The target is aspartate 1-decarboxylase from a Verrucomicrobiota bacterium.

Target sequence: MQVCLLKSKIHRATITDGNLKYEGSLTIAADLMKKCGIIAYERILCSNMANGNRFETYAIPGDPGSGQIVLNGAAAFQGKRGDVLTIMSFAHVPKHRIVKERGI

Starting antibody Fv, numbered sequentially along each chain: VH: EVQLLESGGGVVQPGGSLRLSCAASGFTFRSNDMNWVRQAPGRGLEWVSAIMAGTTRGYYADSVKGRFTISRDNSKNTLYLQMNSLRAEDTAVYYCAKVTSGEITRYSGVGMDYWGQGTLVTVSS VL: DIVMTQSPLSLPVTPGEPASISCRSSQSLLLSGVVNLLDWYLQKPGQSPQLLIYLASDRFSGVPDRFSGSGSGTDFTLKISRVEAEDVGVYYCMQFLNGRPTFGQGTRLEIK

Co-folded model of the target and the binder:
């Protein structure tokens, strides 16, 4: 039996732009992705603290050091410049490994 | 003041190659999607290629896919189009164009707000 | 690719009179029920194209209010309430759904 646990989290990521041209995704500055352990194209869950919207998408690396958080395509309707996101990724882990590795 | 200046056009034989450049100034180049659009003499506009800001990902019209490569050098504020295996139907004026920023339009990616003067590519035997 | 069809292809107009240009797409340009991914451009004689209207109905900065865009889904219209001599040129609609823009054939507006 596997359980779904929080793997990585970006706390309080401020949206910098919404771009309507491309398929739905979230561009995140590559250095921030690396720091928080989110890899390119990883499935993420986003919560917008300004409006309460929750949505799933995938991460695209942006310019390192830019601070970019860009909502692409239809994701651009989930928030606006200046809104704060919590960005999360999850992993499926065998239940017996959780007790051993995490001390739960 | 936004300025876009294309160069590298010229006359080339079928099957030949050219590299177009677009020198950009007056805006934050790295933060903007960029496009190439062409116009054959006496004809309408045809979108050729685009490159996303913040990535190396290029998009191409089917007519040029596999023959043309779009790229950018953010340190030089320059957009490029490498054109290989050129054909007579590639004869056109090639424009580079900047896409709108989100400050002006609520959303970015919604219009080509500034265009260069164009550079002529002629493919003839 | 999405095919964009304009009509008419040639539009002679008396100065001071209205003009209307139709643009039709082979599939809906309405993204998530919110915005239409359609622009209008003008190319004046001997010039590079210039943006007039974005998102089907929003005028770009500096565009006179005699220009208006309307429509949704697959059918779009550009209107000029009173044509002026400086409005001569070729008008193009363009869609940009999924990052693959295509233009209409163009409508040549002329003063008769």

All structures and effects on binding described here come from computational prediction, not measurement.

## Variant 1

Heavy p.Glu103Arg and p.Gly109Ser alter CDR-H3, where Glu103 grazes target Arg81 and Gly109 grazes target Asn19 and Lys21. Computed against the starting design, the pair is positive for binding and becomes the working design. Arg103 forms a salt bridge with target Asp17, while Ser109 remains peripheral. The new charge pair may outweigh Arg103's proximity to the like-charged Arg81, although neither replacement is tested alone.

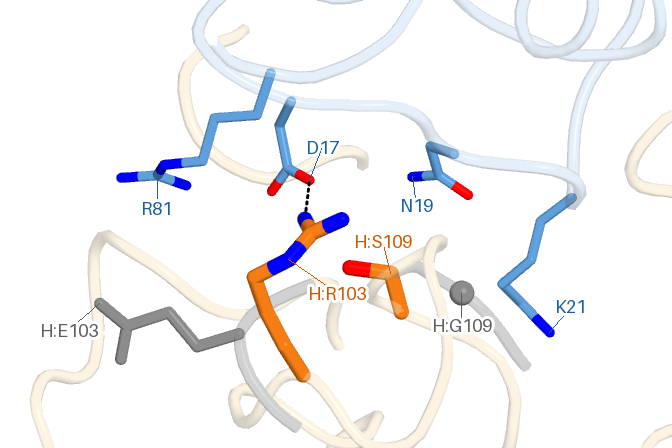
Heavy p.Gly109Ser and p.Glu103Arg with target Asp17, Asn19, Lys21 and Arg81, showing old side chains in gray, new ones in orange and target residues in blue. The close-ups each come from a single predicted structure, whose polar contacts are dashed; some don't hold up in repeat predictions, and the text doesn't count them.

## Variant 2

Heavy p.Thr55Ser trims a CDR-H2 residue that brushes target Thr27 and Ile60 through Asp63, and heavy p.Gly102Ser changes one with no stable contact. Predicted affinity stands below that of the working design, which is retained. Ser102 hydrogen-bonds to target Asp17, but Ser55 makes no lasting contact. Heavy Asp33 also releases target Tyr22 and heavy Arg57 leaves target Ile60, losses that may exceed the gain.

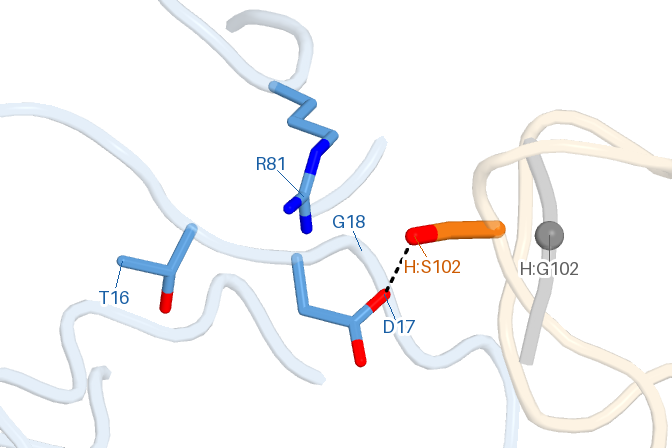
Heavy p.Gly102Ser near target Asp17 and Arg81, with the old binder overlaid on the new pose.

## Variant 3

Heavy p.Arg57Ala removes a side chain resting on target Ile60, and light p.Val34Ile enlarges one against target Phe77. Together they are a predicted setback for binding and are dropped. Ile34 keeps the Phe77 contact, whereas Ala57 no longer reaches the target. Losing arginine's long packing surface is the likelier cause.

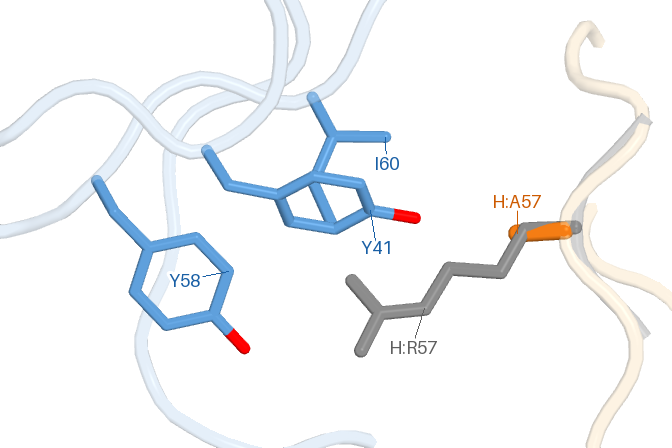
Heavy p.Arg57Ala with target Tyr41, Tyr58 and Ile60.

## Variant 4

Heavy p.Gly54Tyr changes a glycine whose backbone hydrogen-bonds to that of target Asp63, and light p.Leu97Phe changes a CDR-L3 residue without steady contact. With both made, modelled affinity slips, and neither is kept. Tyr54 lies against target Asp63 and Gln68 but lacks the backbone bond, while Phe97 engages nothing. The missing bond may matter more than the ring itself.

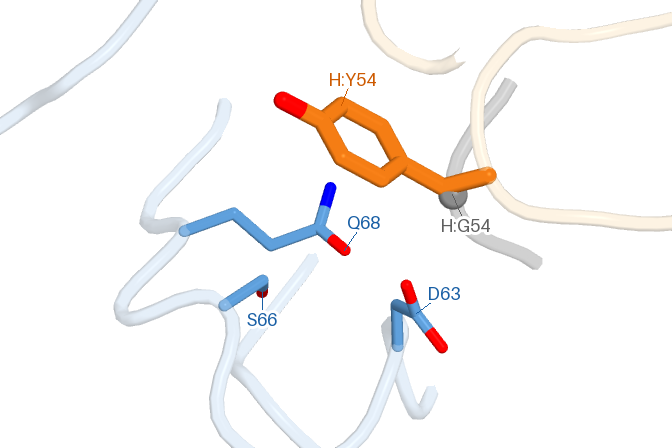
Heavy p.Gly54Tyr with target Asp63, Ser66 and Gln68.

## Variant 5

Heavy p.Val99Asp and light p.Asn98Lys put charges where valine contacts target Lys21 and asparagine contacts target Glu23. Predicted binding goes up, and this becomes the working design. Asp99 forms a salt bridge with Lys21, while Lys98 stays against Glu23 and adds a backbone hydrogen bond to Lys21. Matching both charges on this target loop probably explains the joint gain.

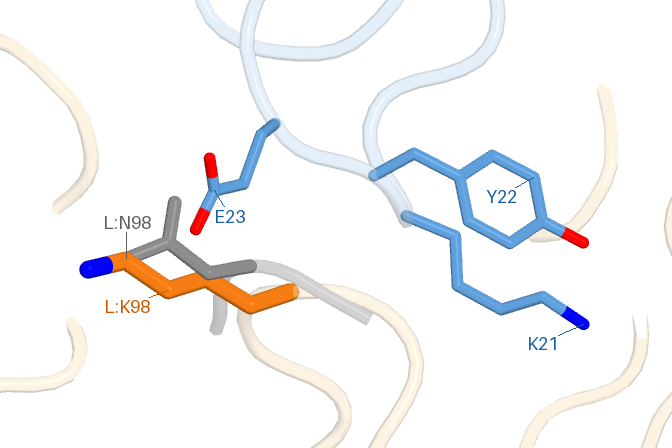
Light p.Asn98Lys with target Lys21, Tyr22 and Glu23.

## Variant 6

Heavy p.Gly54Tyr and p.Thr55Ser accompany light p.Val34Arg. The old residues respectively bond to target Asp63, skim target Ile60 and Pro61, and lean on target Phe77. Computed association is on par with the working design, which stays. Tyr54 now keeps the backbone bond and touches target Asp63, Ser66 and Gln68, Ser55 grazes Asp63, and Arg34 still meets Phe77. Preserving the main contacts may explain the tolerance.

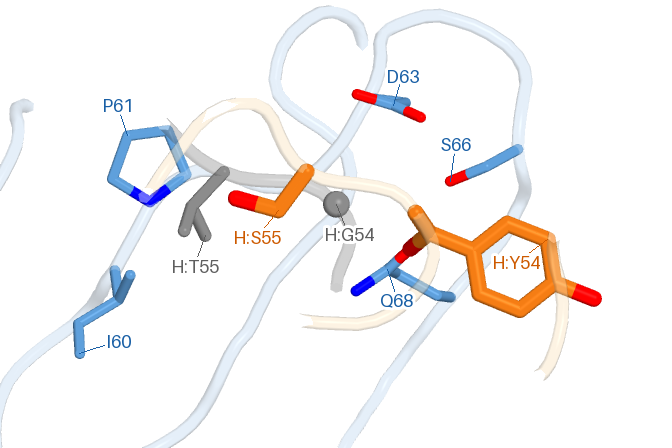
Heavy p.Gly54Tyr and p.Thr55Ser with target Ile60, Pro61, Asp63, Ser66 and Gln68.

## Variant 7

Heavy p.Tyr59Asp and light p.Leu37Lys introduce charges in place of residues packed against target Tyr22 and Leu20, respectively. The computed result is negative for binding, and the variant is discarded. Asp59 scarcely reaches Tyr22, and Lys37 trades packing for a hydrogen bond to the Leu20 backbone. Backbone bonds from heavy Gly54 and light Lys98 also disappear. Charged groups seem poor substitutes for nonpolar surface here.

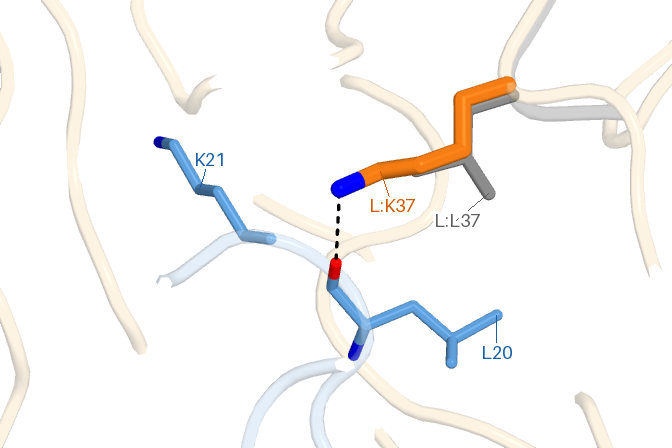
Light p.Leu37Lys with target Leu20 and Lys21.

## Variant 8

Heavy p.Gly54Tyr, at the backbone bond to target Asp63, is paired with heavy p.Thr105Leu, at a position lacking steady contact. Predicted affinity stands level with the working design, so neither is adopted. Tyr54 retains the bond and covers target Asp63 and Gln68, Leu105 stays clear, and heavy Arg106 bonds to the target Gly79 backbone. These peripheral additions apparently contribute little.

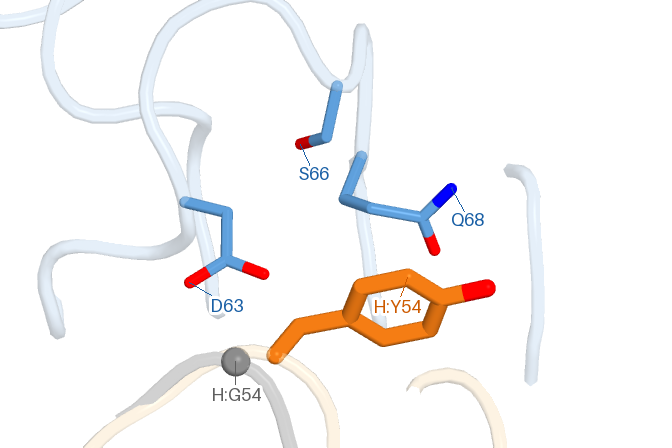
Heavy p.Gly54Tyr beside target Asp63, Ser66 and Gln68.

## Variant 9

Heavy p.Gly54Tyr, again at target Asp63, joins light p.Ser32Gly and p.Val34Arg, whose original side chains both contact target Phe77. The combination is predicted to be neutral for binding and is not carried forward. Tyr54 keeps its backbone bond and Arg34 holds Phe77, but Gly32 only brushes the ring. The serine contact may be minor, or its loss offset by Tyr54's added packing.

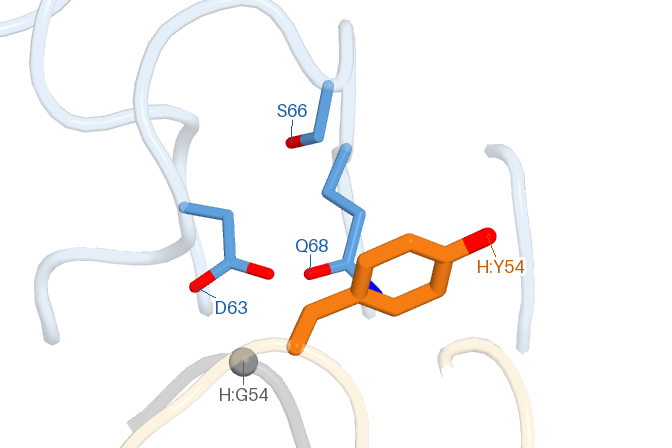
Heavy p.Gly54Tyr near target Asp63, Ser66 and Gln68.

## Variant 10

Heavy p.Met52His changes a residue packed against target Tyr22, and heavy p.Asp99Leu removes the acid paired with target Lys21. Modelled affinity falls sharply, and the working design stands. The complex cannot be placed reliably, so the new contacts are unknown. Disturbing two neighboring anchors at once is a plausible cause.

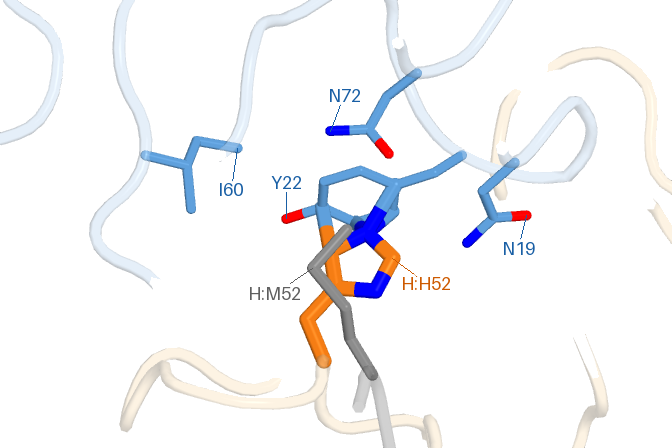
Heavy p.Met52His with target Asn19, Tyr22, Ile60 and Asn72.

## Variant 11

Heavy p.Gly102Ser and p.Arg106Ala alter residues that graze target Asp17 and target Gly79 and Lys80, respectively. Light p.Gly99Gln alters one bonded to the target Lys21 backbone. Predicted binding goes down, and all are dropped. Ser102 hydrogen-bonds to target Asp17 and Arg81, Ala106 loses contact, and Gln99 keeps its bond while reaching target Tyr22. Neighboring light Lys98 loses its backbone bond to Lys21, which may contribute.

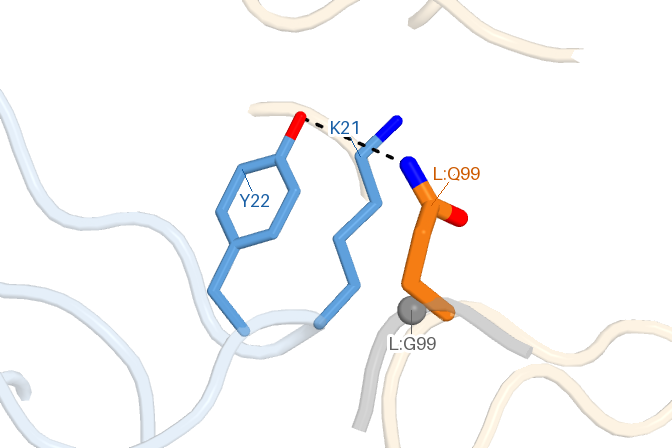
Light p.Gly99Gln with target Lys21 and Tyr22.

## Variant 12

Light p.Leu37His and p.Leu55Phe place rings around target Leu20, which Leu37 packs against and Leu55 only skims. Computed association is strongly disfavored relative to the working design, which is retained. His37 bonds to the Leu20 backbone and Phe55 takes up the packing, but heavy Asp33, Tyr107 and Ser108 lose contacts with target Asn19, Gly18 and Asp17, respectively. The rings may crowd this segment out of register.

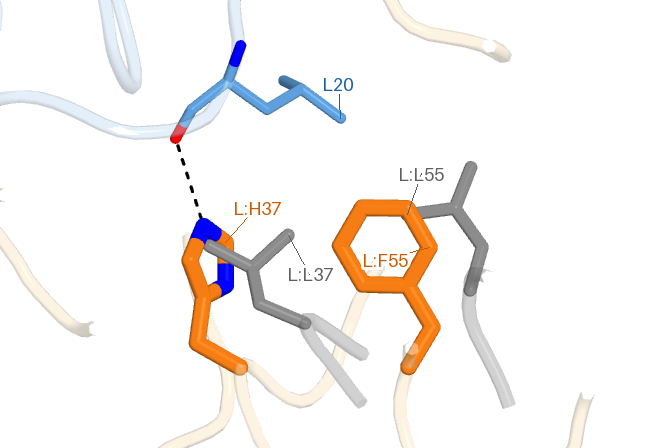
Light p.Leu37His and p.Leu55Phe with target Leu20.

## Variant 13

Heavy p.Gly102Ser, at the glycine grazing target Asp17, is combined with light p.Leu31Thr, at a leucine covering target Ala74 and Phe77. The computed outcome is strongly negative for binding, and neither is kept. Ser102 again bonds to target Asp17 and Arg81, but Thr31 loses Ala74 and light Lys98 leaves target Glu23. Reduced hydrophobic coverage probably matters, though Ser102 may share responsibility, since every variant carrying it ranks lower.

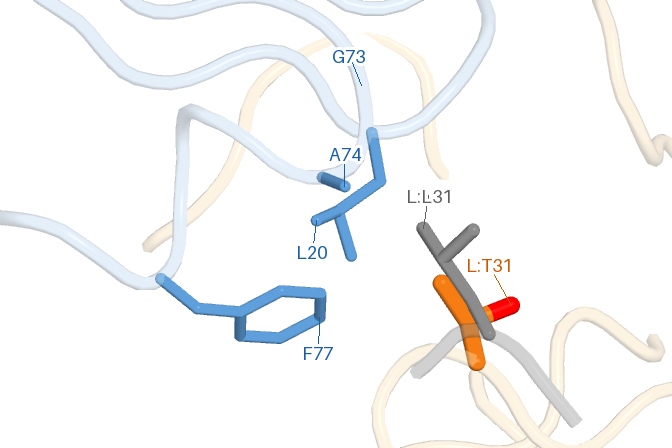
Light p.Leu31Thr with target Leu20, Gly73, Ala74 and Phe77.

## Variant 14

Heavy p.Phe29Val joins light p.Val34Arg and p.Leu97Phe. Phe29 has no stable contact, Val34 rests on target Phe77, and Leu97 grazes target Lys21. Predicted affinity stands above that of the working design, and this variant takes its place. The new residues make much the same contacts as the old, which leaves the gain unexplained locally. Elsewhere, heavy Arg57 bonds to target Tyr41 and light Val35 regains target Leu20, suggesting an indirect adjustment.

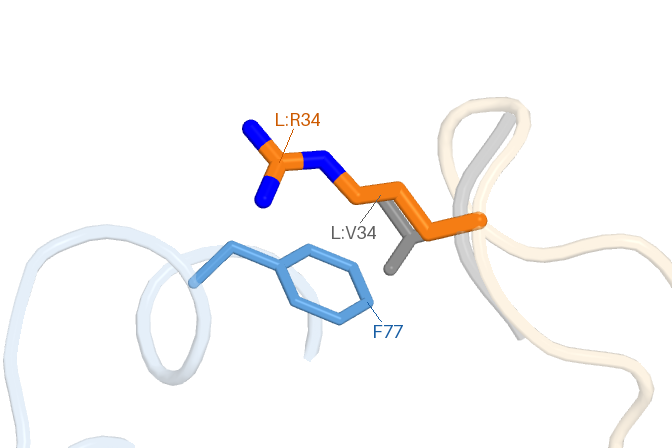
Light p.Val34Arg with target Phe77.

## Variant 15

Heavy p.Asp99Phe, p.Ser108Pro and p.Ser109Phe remove polar groups from CDR-H3. Asp99 pairs with target Lys21, Ser108 hydrogen-bonds to target Asp17 and Gly18, and Ser109 bonds to target Asn19. The set is a large predicted setback for binding and is discarded. The new residues pack against those same partners, and Phe109 gains a backbone bond to Lys21, but the original polar links vanish. Proline lacks both a hydroxyl and a backbone NH, and nonpolar bulk probably cannot satisfy this polar stretch.

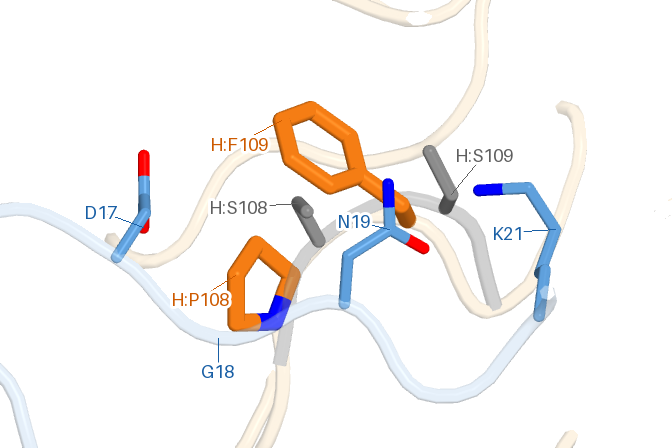
Heavy p.Ser108Pro and p.Ser109Phe with target Asp17, Gly18, Asn19 and Lys21.

## What the predictions favor

Variant 14 is the best design overall, with a confidently modelled interface and predicted binding far better than the start. It carries heavy p.Phe29Val, p.Val99Asp, p.Glu103Arg and p.Gly109Ser, and light p.Val34Arg, p.Leu97Phe and p.Asn98Lys.

Final sequence: VH: EVQLLESGGGVVQPGGSLRLSCAASGFTVRSNDMNWVRQAPGRGLEWVSAIMAGTTRGYYADSVKGRFTISRDNSKNTLYLQMNSLRAEDTAVYYCAKDTSGRITRYSSVGMDYWGQGTLVTVSS VL: DIVMTQSPLSLPVTPGEPASISCRSSQSLLLSGRVNLLDWYLQKPGQSPQLLIYLASDRFSGVPDRFSGSGSGTDFTLKISRVEAEDVGVYYCMQFFKGRPTFGQGTRLEIK

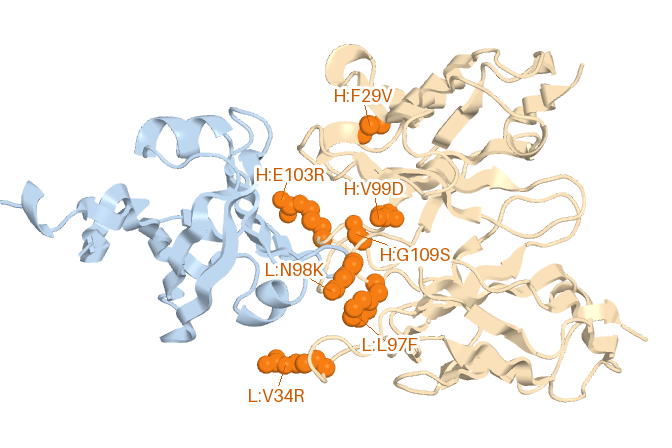
The final complex, with the target in pale blue, the binder in pale orange and side chains that differ from the start as orange spheres.

The predictions favor complementary charges: heavy Asp33 and Asp99 at target Lys21, light Lys98 at target Glu23, and heavy Arg30 and Arg72 at target Asp63. Heavy Arg103 is less certain, since its bridge to target Asp17 is absent from the final model. Target Asp17 through Asn19 suit small hydrogen-bonding residues, heavy Ser108 and Ser109, while light Lys98 and Gly99 bond to the Lys21 backbone.

Target Leu20, Ala74 and Phe77 favor nonpolar cover from light Leu31, Val35 and Leu37 and heavy Tyr107. Heavy Met52 and Tyr59 cover target Tyr22, and the long heavy Arg57 reaches target Ile60 and Tyr41. Light position 34 accepts valine or arginine, and tyrosine at heavy 54 brings no evident gain.

Although replacements were tested only in combination, the predictions argue against shortening these packing residues or making them more polar, adding serine at heavy 102, and exchanging the polar CDR-H3 contacts for hydrophobic bulk.